The starting design is a 93-residue minibinder against a Cronobacter protein, the cyanophage baseplate Pam3 plug gp18 domain-containing protein.

Target: MGNYEIPLTPDNQHFSIDLNGSTYQLRLIWRDGAWIMDIEDTAGQRRLNGLPLLPGVDLLAQHSHLAFGFALRVVSDDGAPPGENTLGITSRLYVLTEPL

Starting design: HNFDNGIYHISGVLLQSILINLKGPVVLNLKLPKDVKGYLVSFIAYSSKTKKFKRLVVKLKSVKEVEKAIKEVIKEARKRGFDELKVFIFPLN

Backbone model:
Amino acid sequence: MGNYEIPLTPDNQHFSIDLNGSTYQLRLIWRDGAWIMDIEDTAGQRRLNGLPLLPGVDLLAQHSHLAFGFALRVVSDDGAPPGENTLGITSRLYVLTEPL
Amino acid sequence: HNFDNGIYHISGVLLQSILINLKGPVVLNLKLPKDVKGYLVSFIAYSSKTKKFKRLVVKLKSVKEVEKAIKEVIKEARKRGFDELKVFIFPLN
Repeated sequence: MGNYEIPLTPDNQHFSIDLNGSTYQLRLIWRDGAWIMDIEDTAGQRRLNGLPLLPGVDLLAQHSHLAFGFALRVVSDDGAPPGENTLGITSRLYVLTEPL
Repeated sequence: HNFDNGIYHISGVLLQSILINLKGPVVLNLKLPKDVKGYLVSFIAYSSKTKKFKRLVVKLKSVKEVEKAIKEVIKEARKRGFDELKVFIFPLN
């Protein structure tokens, strides 16, 4: 296990990924001037919809009761939220499973 | 429109990522474990001039196949005028 970039493009996308021993479905949609993420485990027991991609925070910080076991963080070259054409390019999403 | 775009499964923890400048020399240093059943490789080519990208995802069975695929995609991406290529390599289990 480790920390790594989730490969995104500036497209609406929906895919499955294994994170910290569990499989999740991620959906990324450009909506109302922001990239919005939905995350659901494949067991259907943990679902978060409408997470805006914002740099500087753990996107899951307010949902610690769900015990994902990892953090999701956006890092942007210019410190701004990802734009319509910058997701996966200059604004990247990272999984953090180990302490910084 | 692009709603079918990106439907795929990443089945493990990232093994390696490589950022390649297609306008310069390329040196590949693959450090992949061989105790996996194969590799899922995601390529993202990007043109900073046009702001366009292209993604290709393939499943490959050996490190040699991964190395060959990367070399082939580099050649094609250069031919098409891309200047950056990101490569993400995941295990198949």

The binder's first strand pairs with a target strand, its Y8 and I10 making backbone hydrogen bonds along target S16 and D18. The following binder loop rests on target M1 and Y4, while strands 3 to 5 cover the target's stretch from E5 to D11 and reach its G88 and I89. All structures and binding effects here are computed, and would need experiments to confirm them.

## Step 1: Position 55

Binder R55, in strand 4, hydrogen-bonds to the backbone of target P7 and lies against T9. What would you expect R to A at position 55 to do to binding?

Result: Probably weaken it greatly. The variant has no reliably predicted pose, plausibly because alanine can neither reach as far nor donate that hydrogen bond. The start remains the working design.

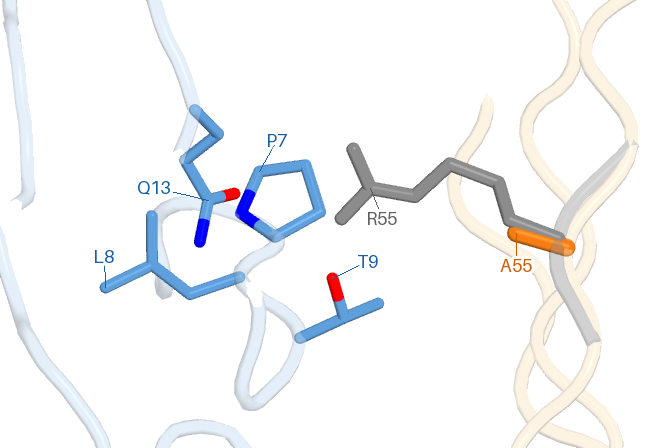
R to A at position 55, overlaid on the earlier pose, with the old side chain gray, the new one orange and target P7, L8, T9 and Q13 blue. Each close-up shows one of several predicted models, with close polar atoms joined by dashes; the text counts only contacts that most of the models share.

## Step 2: Position 14

Binder L14, in the loop after strand 1, leans on target Y4. Which direction does predicted binding move with L to K at position 14?

Result: Downward, so L14 stays. The variant's placement is uncertain, but a charged, flexible lysine is probably a poorer partner than leucine for this tyrosine ring.

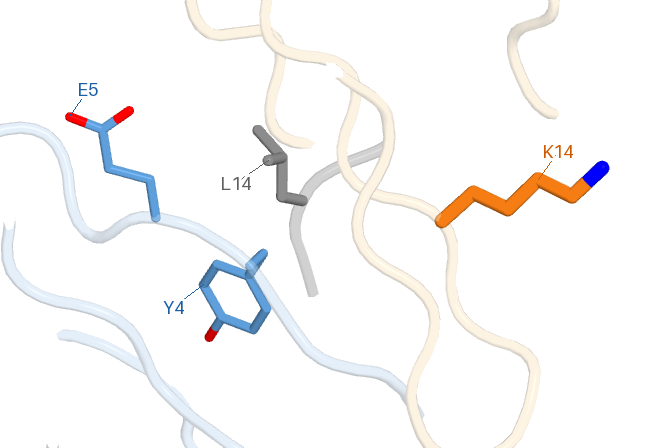
L to K at position 14, overlaid on the earlier pose beside target Y4 and E5.

## Step 3: Positions 12 and 70

Binder loop residue G12 grazes target Y4 and D18, while binder I70, in the helix, has no lasting target contact. How does predicted affinity respond to G to V at position 12 with I to V at position 70?

Result: It falls sharply, and neither change is kept. No dependable pose emerges. Crowding at position 12 is the likelier cause, though the changes are not separated.

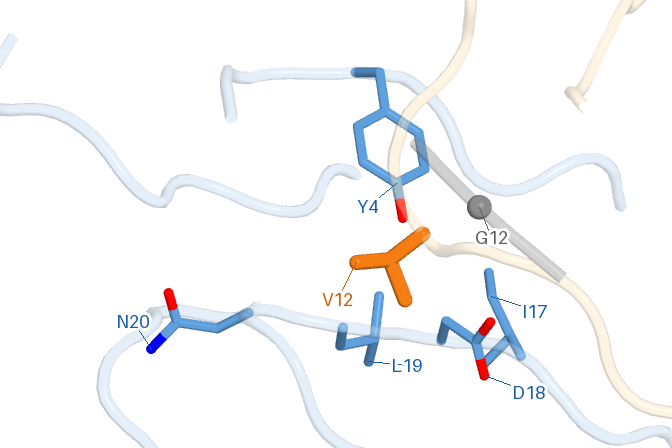
G to V at position 12, overlaid on the earlier pose near target Y4, I17, D18 and L19.

## Step 4: Position 14

Binder L14 offers target Y4 a branched, nonpolar side chain. Is predicted binding enhanced by L to F at position 14?

Result: No, diminished, and leucine is retained. The variant cannot be placed with confidence. Phenylalanine is also hydrophobic, which suggests that size and shape matter here too.

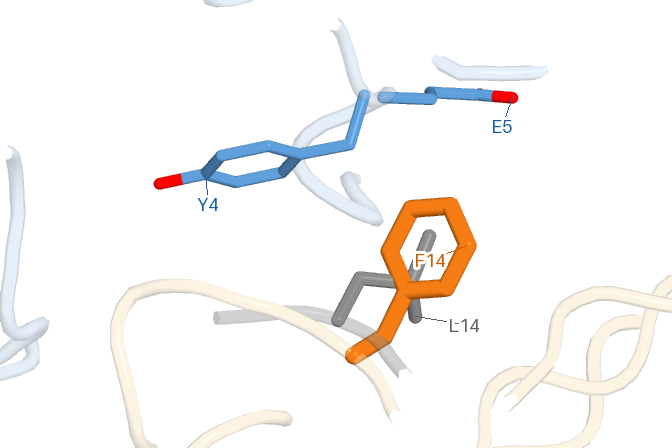
L to F at position 14, with target Y4 and E5.

## Step 5: Position 12

Binder G12 has no side chain and only brushes target Y4 and D18. Is G to Y at position 12 a predicted upgrade?

Result: No, a large downgrade, so glycine stays. There is no trustworthy pose to inspect. The ring may not fit, or the loop may need a backbone shape that glycine adopts most easily.

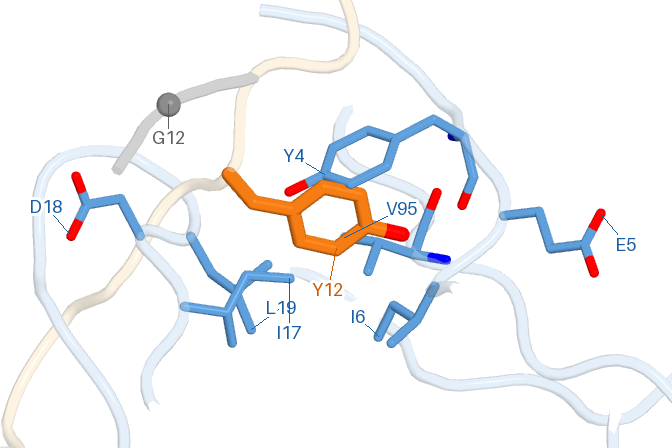
G to Y at position 12, overlaid on the earlier pose near target Y4, I6, I17 and D18.

## Step 6: Position 6

Binder G6, in the loop before strand 1, skims target H14. What, if anything, would you expect G to M at position 6 to do to binding?

Result: Probably nothing, and the change is not kept. Methionine also just skims H14, apparently burying little surface. Binder D4 comes near the similarly charged target D11 without evident net cost.

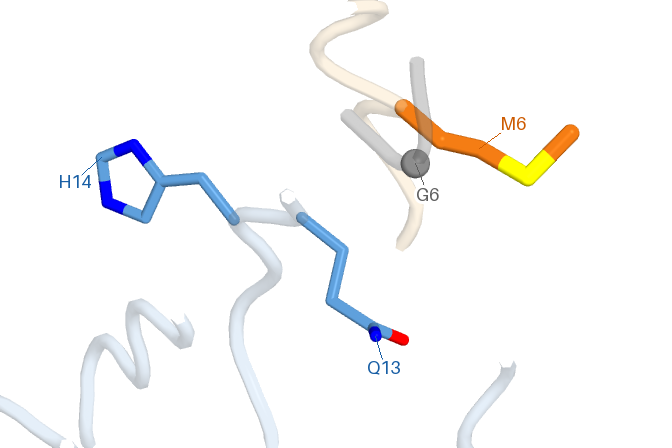
G to M at position 6, with target Q13 and H14.

## Step 7: Positions 11 and 42

Binder loop residue S11 lightly touches target D18, and binder S42, in strand 3, makes no consistent contact. Which way does predicted binding move with S to P at position 11 and S to V at position 42?

Result: Upward, and both enter the working design. V42 settles against target P7, and P11 grazes target Y4 and D18. Binder R55 gains a hydrogen bond to target T9, while binder V13 leaves Y4. Valine may extend the nonpolar patch around P7 and proline may stiffen the loop, but neither can be credited alone.

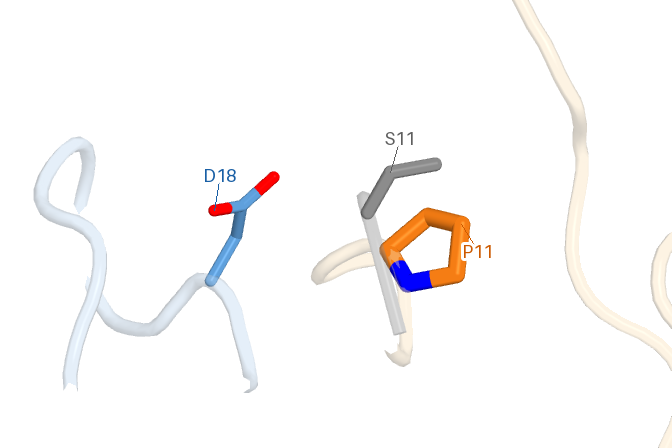
S to P at position 11, with target D18.

## Step 8: Position 10

Binder I10, in strand 1, nestles among target P7, F15 and I17 and pairs its backbone with S16 and D18. What happens to predicted affinity with I to F at position 10?

Result: It falls, so I10 stays. F10 keeps the same partners, but binder V42 loses target P7 and binder F90 loses target Y4. The larger ring probably props neighboring surfaces apart.

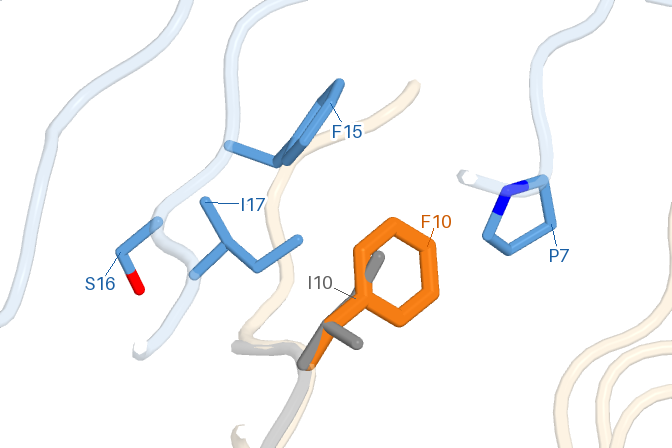
I to F at position 10, with target P7, F15, S16 and I17.

## Step 9: Position 53

Binder F53, in strand 4, covers the target loop at T9, P10 and D11. Does F to A at position 53 enhance predicted binding?

Result: Yes, and the change is carried forward. A53 still meets T9 and P10 but gives up D11. Binder I44 now reaches target L8, and binder K51 reaches target N85. Removing a bulky ring from this partly polar loop may let the sheet sit closer.

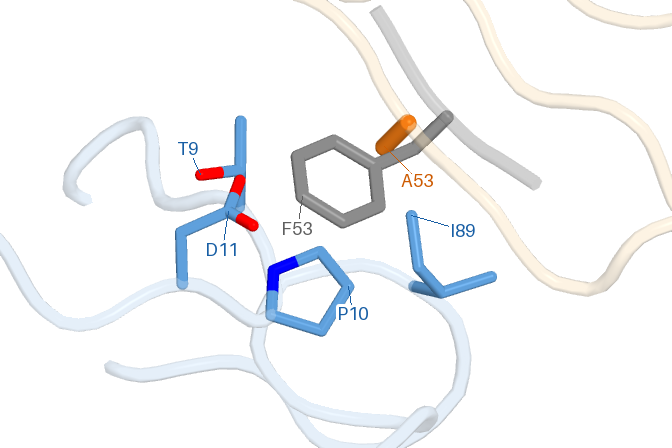
F to A at position 53, with target T9, P10, D11 and I89.

## Step 10: Position 12

In the working design, the backbone of binder G12 now hydrogen-bonds to target Y4. Is G to N at position 12 an upgrade?

Result: No, a steep predicted downgrade, and it is dropped. N12 presses on target M1 and D18, but the bond to Y4 disappears. Binder H9 also loses its hydrogen bond to target S16 and its contact with I17. As with valine and tyrosine, the loop seems unable to accommodate a side chain without disturbance.

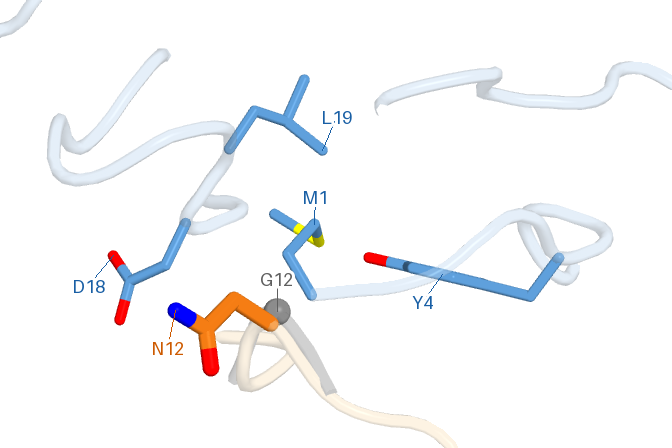
G to N at position 12, with target M1, Y4, D18 and L19.

## Step 11: Position 7

Binder I7, just before strand 1, has no persistent contact with the target. What would you expect I to D at position 7 to do to binding?

Result: Probably strengthen it, and D7 joins the working design. It only brushes target H14, while binder V13 regains target Y4 and binder H9 stops packing against target D18. These contacts do not clearly explain the gain, though aspartate may suit an exposed site near histidine better than isoleucine does.

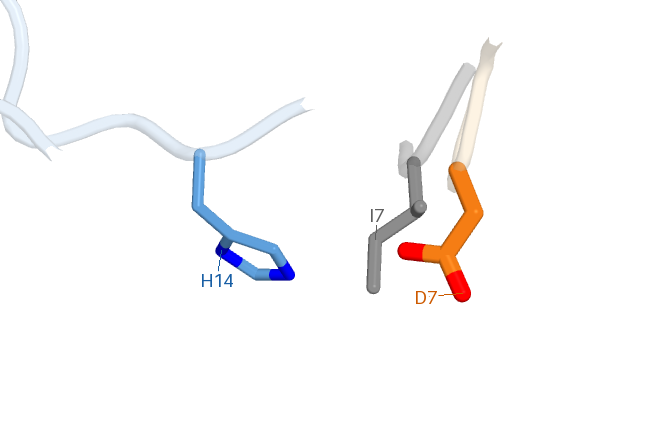
I to D at position 7, with target H14.

## Step 12: Position 84

Binder E84, in strand 5, makes glancing contact with target I89. Where does predicted binding go with E to F at position 84?

Result: Nowhere; it stays about flat, and E84 remains. The ring finds no steady partner, suggesting a peripheral position. Binder K86 is no longer close to the positive target R92, with no apparent net benefit.

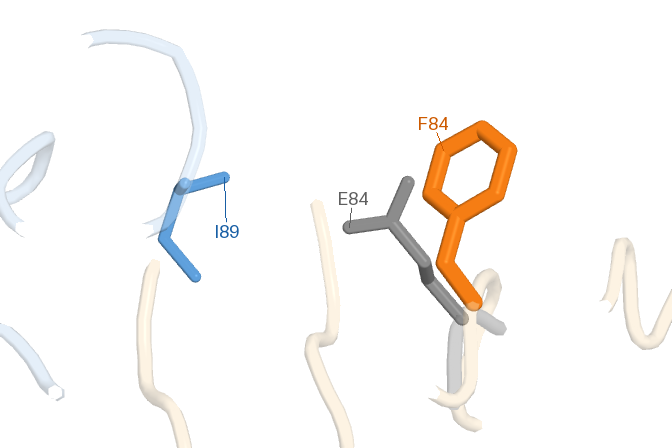
E to F at position 84, with target I89.

## Step 13: Positions 53 and 86

Binder A53 touches target T9 and P10. Binder K86, in strand 5, forms a salt bridge with target E5 and hydrogen-bonds to the G88 backbone, close to R92. How does predicted affinity respond to A to K at position 53 with K to M at position 86?

Result: It falls a long way, and both are discarded. No reliable pose is found. Methionine cannot form the salt bridge, and lysine may restore unwelcome bulk at 53, but their shares of the loss are unknown.

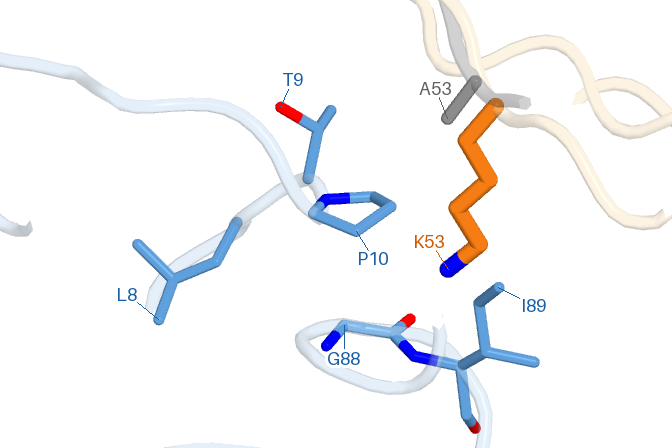
A to K at position 53, with target L8, T9, P10, G88 and I89.

## Step 14: Position 88

Binder F88, in strand 5, lies across target E5 and P7. Is predicted binding enhanced by F to V at position 88?

Result: No, diminished, so F88 stays. Valine reaches P7 but not E5. Target Y4 loses its hydrogen bond with binder G12 and its contact with binder V13, although binder H9 again rests on target D18. The shorter side chain probably underfills the site and lets the binder shift.

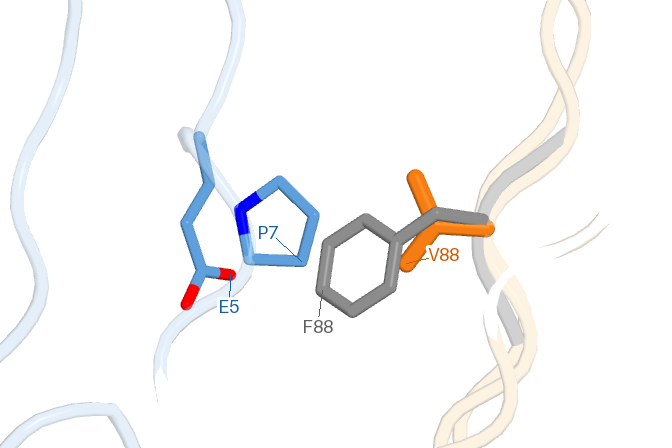
F to V at position 88, with target E5 and P7.

## Step 15: Position 14

Binder L14 still sits against target Y4. Is L to P at position 14 an upgrade?

Result: No, a predicted downgrade, and L14 is kept. Proline touches Y4 too, but that ring loses binder F90 and the hydrogen bond with binder G12. Elsewhere, binder H9 meets target D18 and binder K86 parts from target R92. Like lysine and phenylalanine, proline seems a poorer fit than leucine, perhaps because it bends the loop.

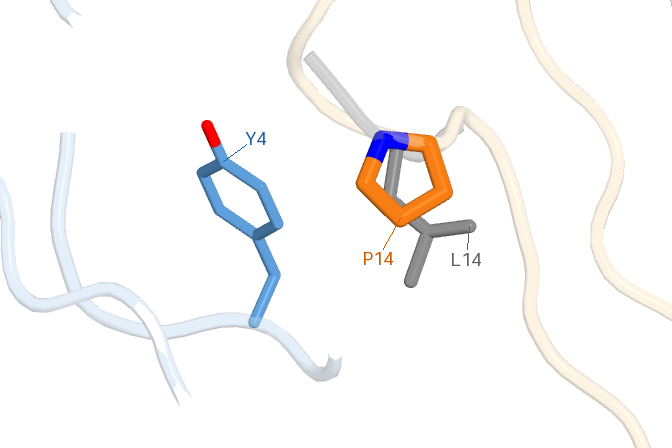
L to P at position 14, with target Y4.

## Step 16: Position 86

Binder K86 links target E5 and the G88 backbone, with the positive R92 nearby. What would you expect K to N at position 86 to do to binding?

Result: Probably weaken it, so lysine remains. N86 has only marginal contact with E5 and R92, and both the salt bridge and the hydrogen bond are gone. Those links apparently outweigh any repulsion from R92.

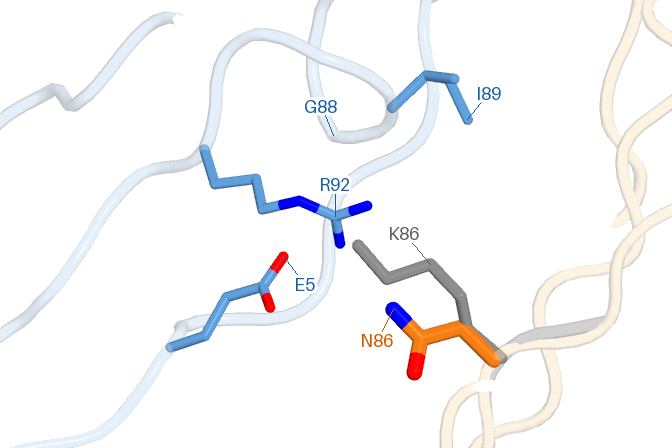
K to N at position 86, with target E5, G88, I89 and R92.

## Step 17: Position 8

Binder Y8, in strand 1, rests on target F15 and pairs its backbone with S16. Which direction does predicted binding take with Y to F at position 8?

Result: Neither; it stays roughly level, and the working design keeps Y8. Phenylalanine preserves both contacts, so the hydroxyl seems to contribute little.

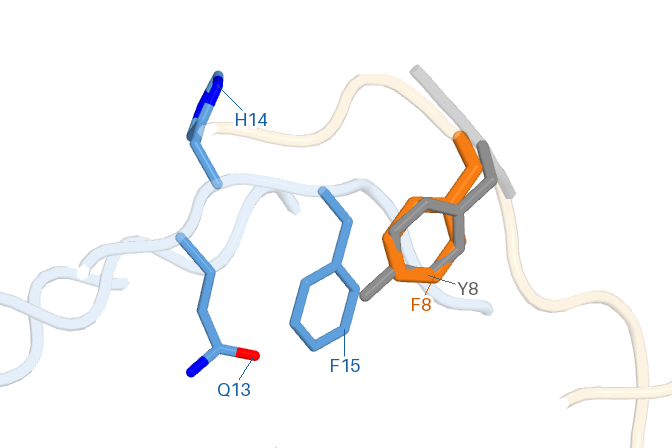
Y to F at position 8, with target Q13, H14 and F15.

## Step 18: Positions 46 and 86

Binder Y46, in strand 3, leans on target I89, beside the links from binder K86 to target E5 and G88. What happens to predicted affinity with Y to L at position 46 and K to N at position 86?

Result: It falls sharply, and neither is kept. L46 still meets I89, while N86 merely grazes target G88 and R92. The drop exceeds that for N86 alone, suggesting that leucine adds a cost in this pairing, though its contacts do not show why.

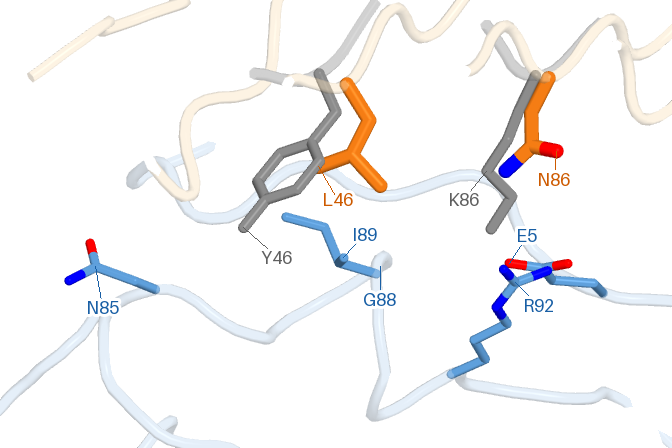
K to N at position 86 and Y to L at position 46, with target E5, N85, G88, I89 and R92.

## The best design and what the target wants

The best design is the working design from step 11: HNFDNGDYHIPGVLLQSILINLKGPVVLNLKLPKDVKGYLVVFIAYSSKTKKAKRLVVKLKSVKEVEKAIKEVIKEARKRGFDELKVFIFPLN

It carries I to D at position 7, S to P at position 11, S to V at position 42 and F to A at position 53. It is predicted to bind far better than the start, with a confidently modelled interface.

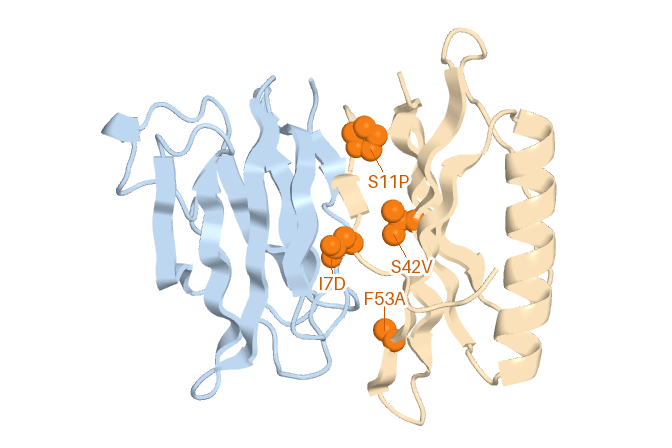
The whole final complex, with the target pale blue, the binder pale orange and side chains that differ from the start as orange spheres.

The predictions favor a binder strand paired along target S16 and D18, with either tyrosine or phenylalanine at position 8 and isoleucine rather than a larger ring at 10. Just before it, they prefer aspartate to isoleucine at 7. Around target Y4, they favor glycine at 12 and leucine at 14.

Across the binder's sheet, the favored design surrounds target P7 with nonpolar V42, I44, F88 and F90, although V42 is supported only together with P11. It places a small residue at 53, keeps tyrosine at 46, and uses two long, positive side chains: R55, which ends up hydrogen-bonded to target T9 and Q13, and K86, which links target E5 and G88. The predictions argue against adding a side chain at 12, replacing leucine at 14, putting bulk at 10 or 53, and shortening the side chains at 55, 86 or 88.